Nanobody substitutions against a Chitinophaga lactoylglutathione lyase family enzyme

The binder, a nanobody, covers a helix, the loop that follows it and neighbouring strands on a catechol 2,3-dioxygenase-like lactoylglutathione lyase family enzyme from Chitinophaga.

Target sequence: MKLNHANLPVPDVPALRDFFVQYFHFTVLAAPAPDKFVVLRDDAGFILNLMQAKESPEESGYPRNFHIGFFVDTPEQVRAQYAALNAAGIRTGDMEELRRGGFSSVTFYCHAPGGLLVEVSSQS

Starting nanobody: QVQLVESGGGLVQPGGSLRLSCVASGFISSPHDMNWFRQAPGKEREFVAGVTKTGSYTYYADSVKGRFTVSRDDAKNTVYLQMNSLKPEDTGVYYCKRNGKFGEPPLWGQGTQVTVSS

Co-folded model of the target and the binder:
Amino acid sequence: MKLNHANLPVPDVPALRDFFVQYFHFTVLAAPAPDKFVVLRDDAGFILNLMQAKESPEESGYPRNFHIGFFVDTPEQVRAQYAALNAAGIRTGDMEELRRGGFSSVTFYCHAPGGLLVEVSSQS
Amino acid sequence: QVQLVESGGGLVQPGGSLRLSCVASGFISSPHDMNWFRQAPGKEREFVAGVTKTGSYTYYADSVKGRFTVSRDDAKNTVYLQMNSLKPEDTGVYYCKRNGKFGEPPLWGQGTQVTVSS
């Protein structure tokens, strides 16, 4: 069996839908309640449901280290994504480049609408 | 605490050049990725250029590619924006922005005015 879907409670369904469609190449598979519940699918067939969070807006959202991540094939793809997100004014952390003992990685995190932390990484 | 101060702005004719500096002052424990943004009157702030903390990667808005160059001098805690072939459309307040480590908020400078007009 494979982990093949997730349901993500979010404070702003349209904002997260547009974020994932625009920057991570998701498509809208279904929108049963466009402001409250949408179903997204990525290029590999992973299903990401966005569901309106039930709690009040004064909550901080997710636990501090909660994040979702995308592994991409090459450092150049990480750099291209980093440049695109910074050009769009999306908050990113520093890009971290690590090389040791034949292992290497290029990784950054960005902040999606509503405080969701998203990792983009290439590891080899 | 770290502060970012931009300088080097001014009035210049179309086709001219300027070099902006962004100096970080205060306690600086490690380098960070740095970006330049600009804001024209009545418009939203837009990305211009960026450089990673190692200097290994630079990236630019399409509107400035080939005309602007971002660089850094970590010994001086300074990031530069060399602006060549300036156009009236480049007019605005230029801000530097420091990214942060995982979980740290970004830091913004106060800005420096660039005016390109005849």
């Amino acid at each position: 069996m494979k982990l093949n879907h997730a349901n993500l409670p979010v404070p702003d369904v349209p904002a997260l839908r547009d974020f994932f469609v625009q920057y991570f190449h998701f498509t809208v598979l279904a929108a049963p309640a466009p402001d409250k519940f949408v179903v997204l699918r990525d290029d590999a067939g992973f299903i990401l449901n966005l569901m309106q969070a039930k709690e009040s807006p004064e909550e901080s959202g997710y636990p501090r280290n909660f994040h979702i991540g995308f592994f991409v094939d090459t450092p150049e793809q990480v750099r291209a994504q980093y440049a695109a997100l910074n050009a769009a004014g999306i908050r990113t952390g520093d890009m971290e480049e690590l090389r040791r003992g034949g292992f290497s990685s290029v990784t950054f995190y960005c902040h999606a609408p509503g405080g969701l932390l998203v990792e983009v990484s290439s590891q080899s | 605490q770290v502060q970012l101060v931009e300088s080097g702005g001014g009035l210049v004719q179309p086709g001219g050049s300027l070099r902006l500096s962004c100096v970080a002052s205060g306690f600086i424990s490690s380098p960070h990725d740095m970006n330049w943004f600009r804001q024209a009157p009545g418009k939203e702030r837009e990305f211009v250029a960026g450089v990673t903390k190692t200097g290994s990667y630079t990236y630019y808005a399409d509107s400035v590619k080939g005309r602007f160059t971002v660089s850094r001098d970590d010994a001086k805690n300074t990031v530069y924006l060399q602006m060549n072939s300036l156009k009236p459309e480049d007019t605005g307040v230029y801000y530097c922005k420091r990214n942060g480590k995982f979980g740290e908020p970004p830091l913004w400078g106060q800005g420096t005015q660039v005016t390109v007009s005849s």

All structures and outcomes here are computed predictions, not laboratory measurements. Numbering is sequential along each chain and follows no antibody scheme. Residues belong to the binder unless marked as the target's.

Q: Is p.Thr54Ser an upgrade over the starting design for predicted binding?

A: No, it's a sideways move. This CDR2 position only grazes target Glu97 with or without threonine's methyl group. The starting design remains the current lead.

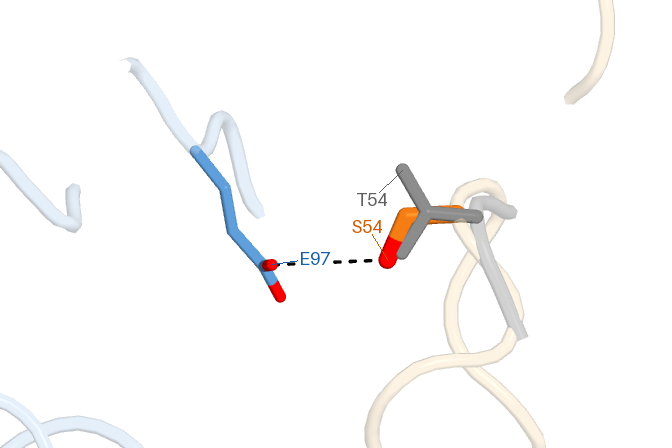
Substitution p.Thr54Ser near target Glu97, with the old side chain gray, the new one orange and target residues blue. Only one of the repeated predictions is pictured each time, with dashes for its possible hydrogen bonds; the text counts only contacts that most of the models share.

Q: Does p.Lys97Thr with p.Pro106Glu improve or worsen modelled binding?

A: It worsens it greatly. In CDR3 of the current lead, Pro106 rests against target Arg91, while Lys97 skims target Asn86 and Arg91. The mutant cannot be placed reliably, so contacts cannot show which substitution is responsible.

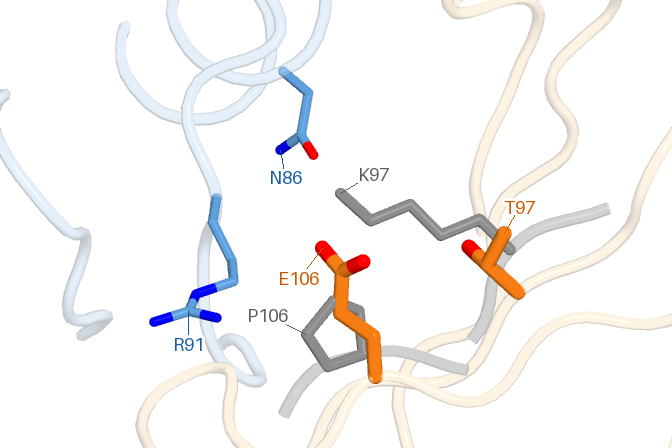
Substitutions p.Lys97Thr and p.Pro106Glu near target Asn86 and Arg91.

Q: Is the p.Tyr57Trp mutant expected to hold onto the target as well as before?

A: No, it holds on less well. Tyr57 in CDR2 lies against target Arg79 and hydrogen-bonds to its backbone. Tryptophan keeps the packing but loses the bond, suggesting that the tyrosine hydroxyl matters.

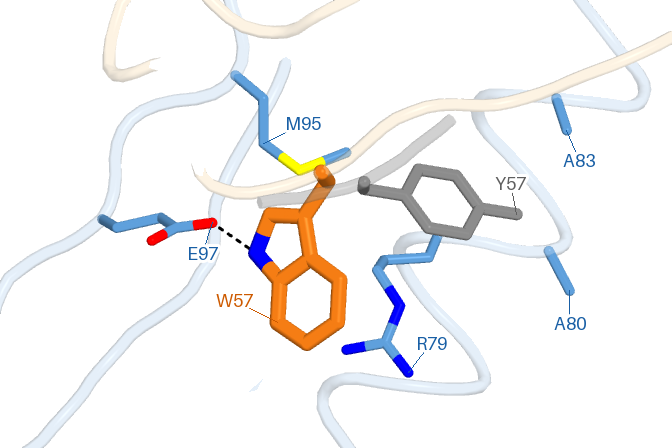
Substitution p.Tyr57Trp beside target Arg79, Ala80 and Ala83.

Q: Good or bad for predicted binding: p.Thr52Ile?

A: Good. Thr52 in CDR2 touches target Met95, and isoleucine reaches target Tyr82 as well. A larger nonpolar side chain probably suits this hydrophobic pair, outweighing a lost hydrogen bond from Ser56 to target Glu97. The mutant becomes the current lead.

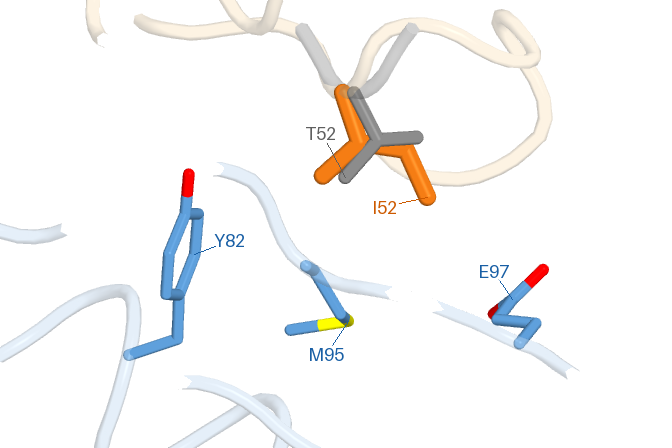
Substitution p.Thr52Ile with target Tyr82, Met95 and Glu97.

Q: Is p.Tyr59Arg an upgrade over the current lead for computed binding?

A: No, it's a downgrade and is dropped. Either CDR2 side chain meets target Tyr82 and Ala83, and neighbours even gain contacts with target Glu97. The contacts don't explain the decline, though a ring may suit this helix better than a flexible, charged chain.

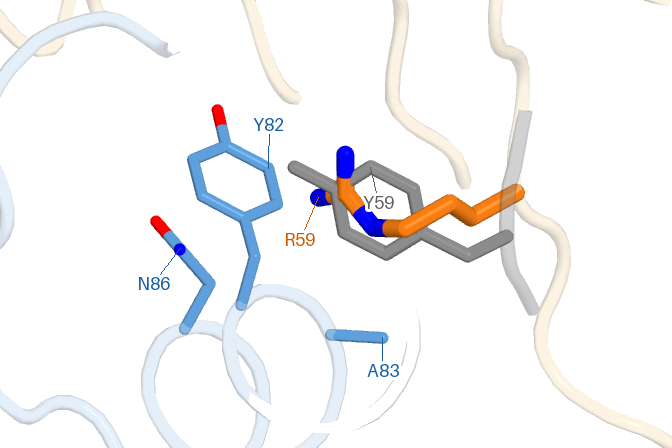
Substitution p.Tyr59Arg facing target Tyr82, Ala83 and Asn86.

Q: Can you tell whether p.Thr54Ser with p.Phe102Val improves or worsens predicted binding?

A: It improves it, and both are carried forward. Ser54 and Ser56 gain hydrogen bonds to target Glu97. In CDR3, the smaller Val102 keeps phenylalanine's contacts with target Tyr109 and Leu117 but leaves target Asn65. The earlier neutral result for serine points toward valine as the cause, but valine is never tested alone.

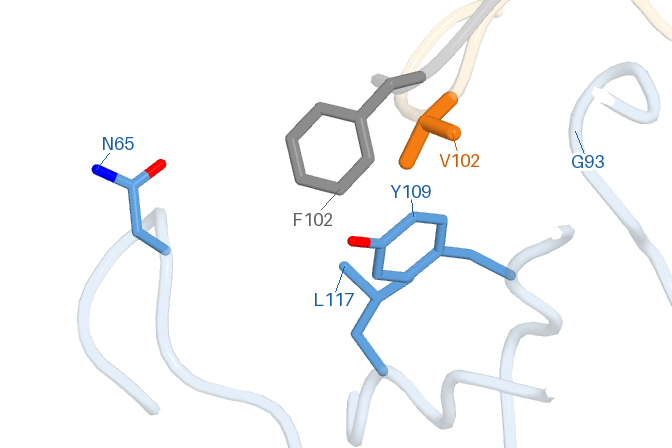
Substitution p.Phe102Val among target Asn65, Tyr109 and Leu117.

Q: Does the p.Asp33Glu mutant hold on as well as before in the model?

A: No, it holds on far less well and is discarded. Asp33 in CDR1 hydrogen-bonds to target Tyr82 and the backbone of target Met95, while its own backbone bonds to target Asp94. Glutamate preserves the charge yet yields no dependable bound arrangement, suggesting that side-chain length is critical.

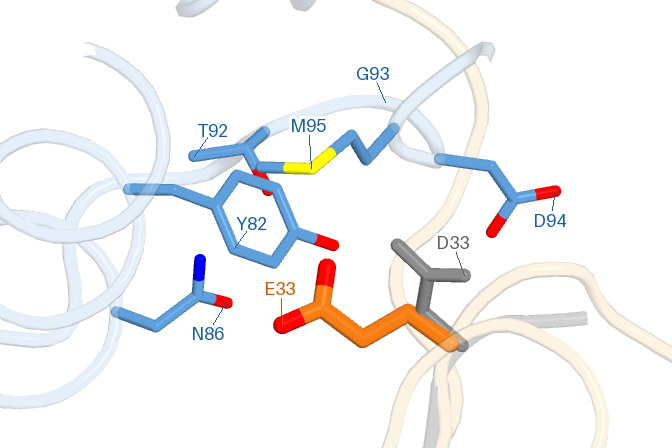
Substitution p.Asp33Glu, laid onto the earlier pose, near target Tyr82, Asp94 and Met95.

Q: Good or bad for modelled binding: p.Pro31Ala with p.Tyr59Met?

A: Very bad, so neither is kept. Position 31 in CDR1 only brushes target Asp94 either way. Met59 still meets target Tyr82 and Ala83, but Asn99 loses a hydrogen bond to target Asn86. Removing the ring at 59 may again be costly, although losing proline's rigidity could also contribute.

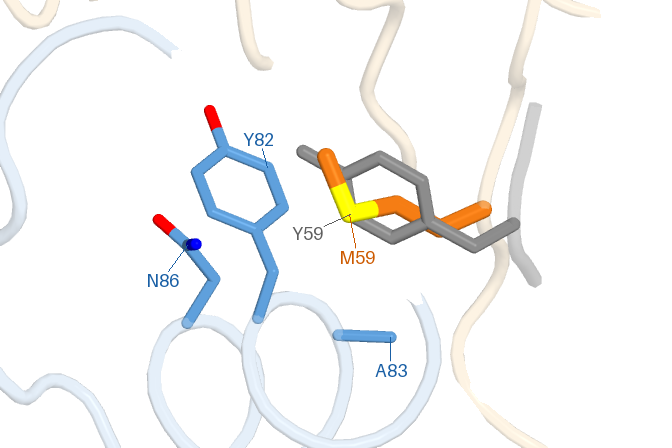
Substitution p.Tyr59Met against target Tyr82, Ala83 and Asn86.

Q: Is p.Ser54Thr with p.Gly100Thr an upgrade for predicted binding?

A: No, it's a steep downgrade, and the current lead stands. Position 54 keeps its hydrogen bond to target Glu97. In CDR3, however, Thr100 loses glycine's backbone bonds to target Asp94, and Glu104 loses its backbone bond to target Arg91. A branched side chain plausibly disrupts the close pairing of the two loops.

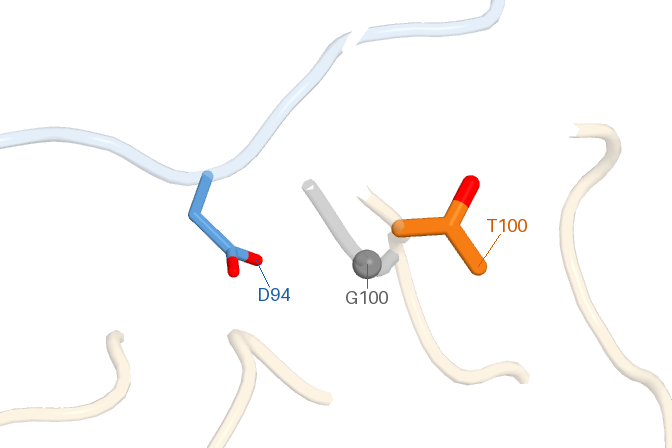
Substitution p.Gly100Thr beside target Asp94.

Q: Does p.Ser54Thr with p.Val102Tyr improve or worsen computed binding?

A: It worsens it sharply, and both are dropped. Thr54 loses serine's hydrogen bond to target Glu97. Tyr102 retains contact with target Tyr109 and Leu117 and adds packing and a hydrogen bond at target Asn65. The lost bond, the bulkier ring or both may outweigh those additions.

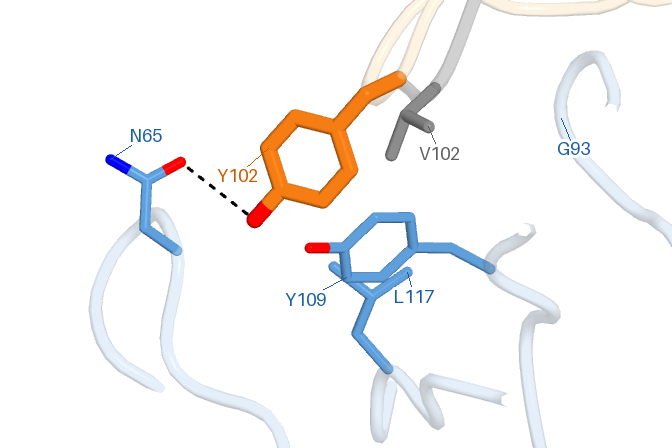
Substitution p.Val102Tyr among target Asn65, Tyr109 and Leu117.

Q: Is the p.Asp33Arg mutant predicted to hold on as well as the current lead?

A: No, far less well, so aspartate stays. Asp33 sits near the like charge of target Asp94, making a positive residue look attractive, but the mutant finds no convincing placement. As with glutamate, the longer chain probably cannot reproduce aspartate's hydrogen bonds.

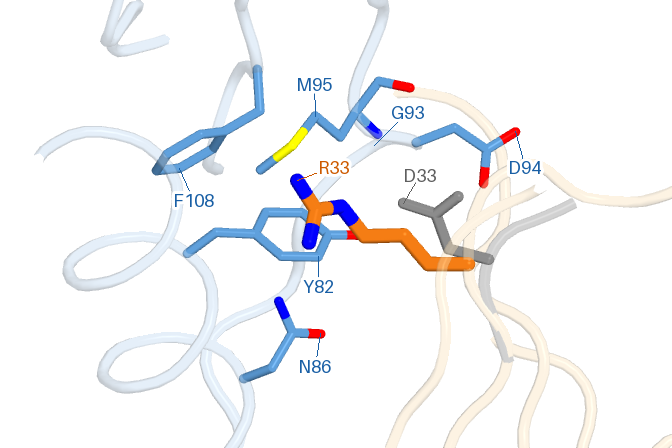
Substitution p.Asp33Arg, laid onto the earlier pose, near target Tyr82, Asp94 and Met95.

Q: Good or bad for expected binding: p.Asn99Leu with p.Gly103Tyr?

A: Good, and both CDR3 substitutions join the current lead. Leu99 trades hydrogen bonds with target Tyr82, Asn86 and Thr92 for packing against that tyrosine. Tyr103 gives up glycine's backbone bond to target Arg91, lies against target Arg64 and bonds to the backbone of target Asn65. Meanwhile, Val102 gains a backbone bond to target His111, and Asp33 loses its packing with target Tyr82. Broader coverage may explain the gain, but neither substitution can be credited alone.

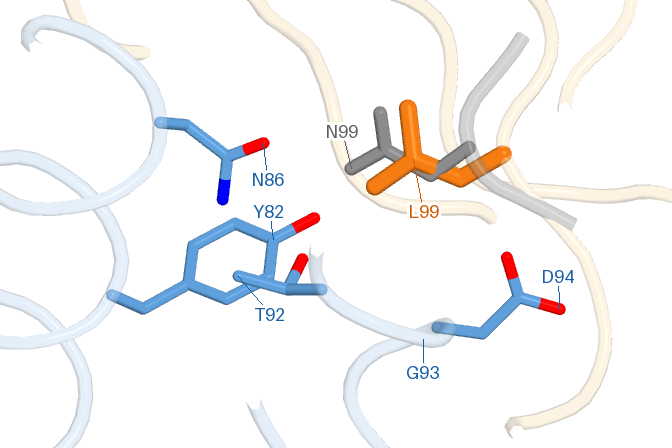
Substitution p.Asn99Leu near target Tyr82, Asn86 and Thr92.

Q: Is p.Ile52Phe with p.Pro106Thr an upgrade for modelled binding?

A: No, it's a downgrade and is set aside. Phe52 adds contacts with target Arg79 and Glu97, but Tyr57 loses its bond to the target's Arg79 backbone and its packing with target Ala83. Thr106 nearly loses proline's contact with target Arg91. Crowding in CDR2 or loosening in CDR3 could be responsible.

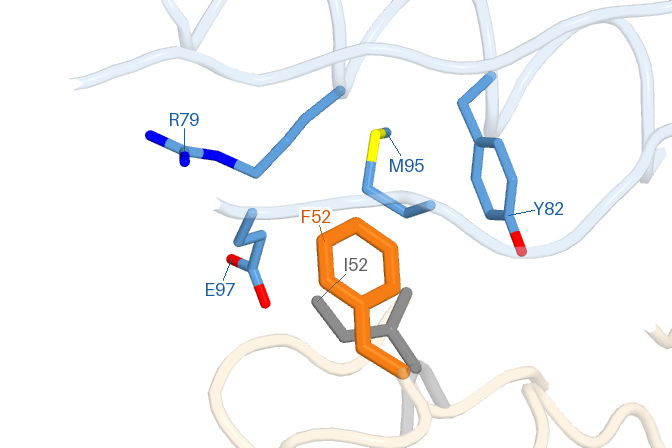
Substitution p.Ile52Phe with target Arg79, Tyr82, Met95 and Glu97.

Q: Can you tell whether p.Asp33Glu with p.Tyr103Lys improves or worsens predicted binding?

A: It worsens it severely, and neither is kept. No trustworthy complex emerges to compare with the contacts of Asp33 and Tyr103. Glutamate alone has this effect on an earlier lead, so it may suffice here, leaving lysine's role unknown.

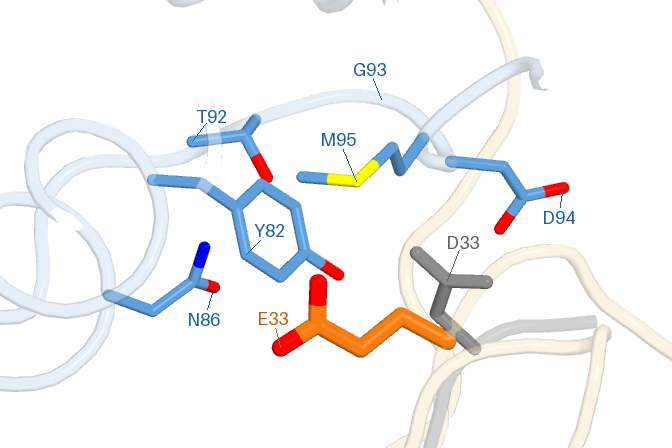
Substitution p.Asp33Glu, laid onto the earlier pose, beside target Tyr82, Asp94 and Met95.

Q: Is the p.Gly100Leu mutant expected to hold on as well as before?

A: No, it holds on less well, so glycine stays. Leucine keeps the backbone-to-backbone bond with target Asp94 but loses glycine's other bond to that residue, and Pro106 comes away from target Arg91. New Val102 contacts with target Thr92, Gly93 and Cys110 apparently cannot compensate. A side chain at 100 again seems to disturb the loop.

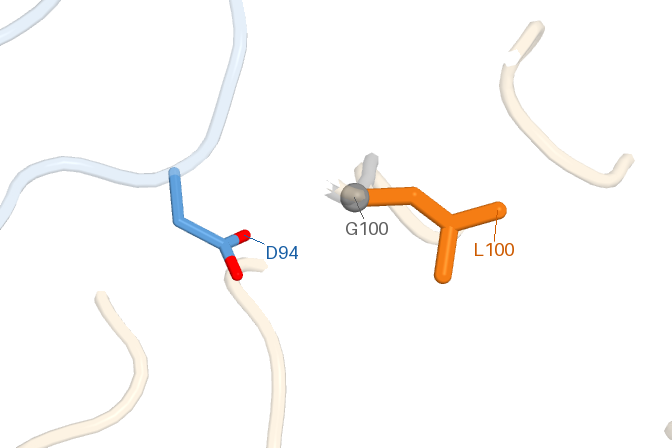
Substitution p.Gly100Leu beside target Asp94.

Q: Good or bad for computed binding: p.Tyr57Ser with p.Leu99Gly?

A: Very bad, and the current lead is unchanged. Ser57 scarcely reaches target Arg79, giving up tyrosine's hydrogen bond and packing on the helix. Gly99 loses leucine's contact with target Tyr82, and Tyr59 separates from target Asn86. Shrinking both side chains probably leaves the helix poorly covered, though their shares cannot be separated.

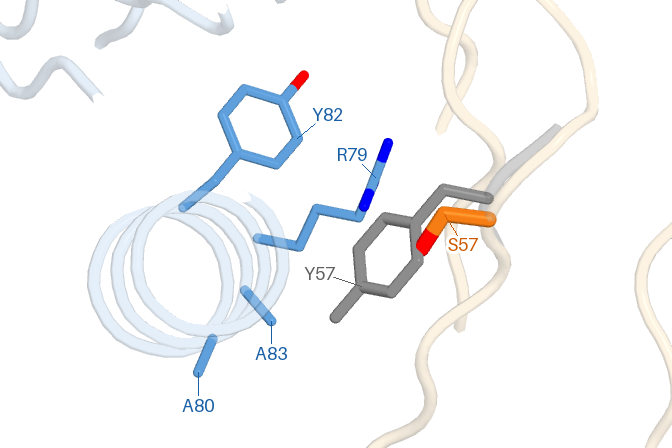
Substitution p.Tyr57Ser near target Arg79, Ala80, Tyr82 and Ala83.

The best design overall carries p.Thr52Ile, p.Thr54Ser, p.Asn99Leu, p.Phe102Val and p.Gly103Tyr. It is predicted to bind far better than the starting nanobody, with a confidently modelled interface.

Final sequence: QVQLVESGGGLVQPGGSLRLSCVASGFISSPHDMNWFRQAPGKEREFVAGVIKSGSYTYYADSVKGRFTVSRDDAKNTVYLQMNSLKPEDTGVYYCKRLGKVYEPPLWGQGTQVTVSS

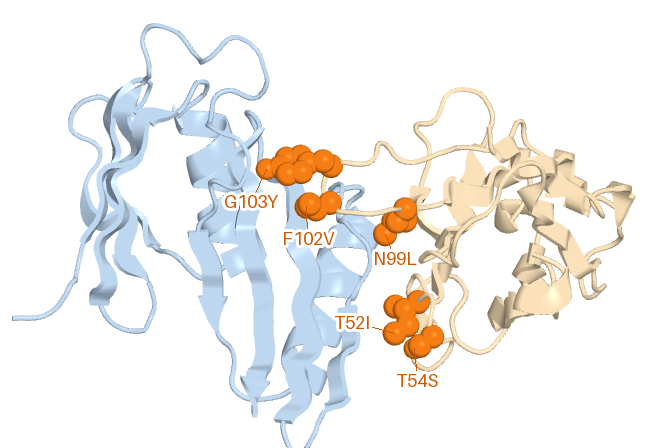
The final complex, with the target pale blue, the binder pale orange and side chains that differ from the start as orange spheres.

The predictions favor a binder that meets the target's Asp94 and Met95 loop with precise hydrogen bonds, using a short aspartate at 33 and a glycine at 100. Beside them, His32 bonds to target Asp94 and Lys53 forms a salt bridge with target Glu96, though neither position is varied. Around target Tyr82, the favored design has medium-sized nonpolar side chains, isoleucine at 52 and leucine at 99, while tyrosines at 57 and 59 cover the helix.

At the edges, the predictions favor Ser54 toward target Glu97, a compact Val102 on target Tyr109 and Leu117, Tyr103 against target Arg64 and Pro106 against target Arg91. Support for these, and for Leu99, comes only from paired substitutions. The changes to avoid are lengthening residue 33, adding a side chain at 100, replacing the tyrosines at 57 or 59 and, less certainly, putting bulky rings at 52 or 102.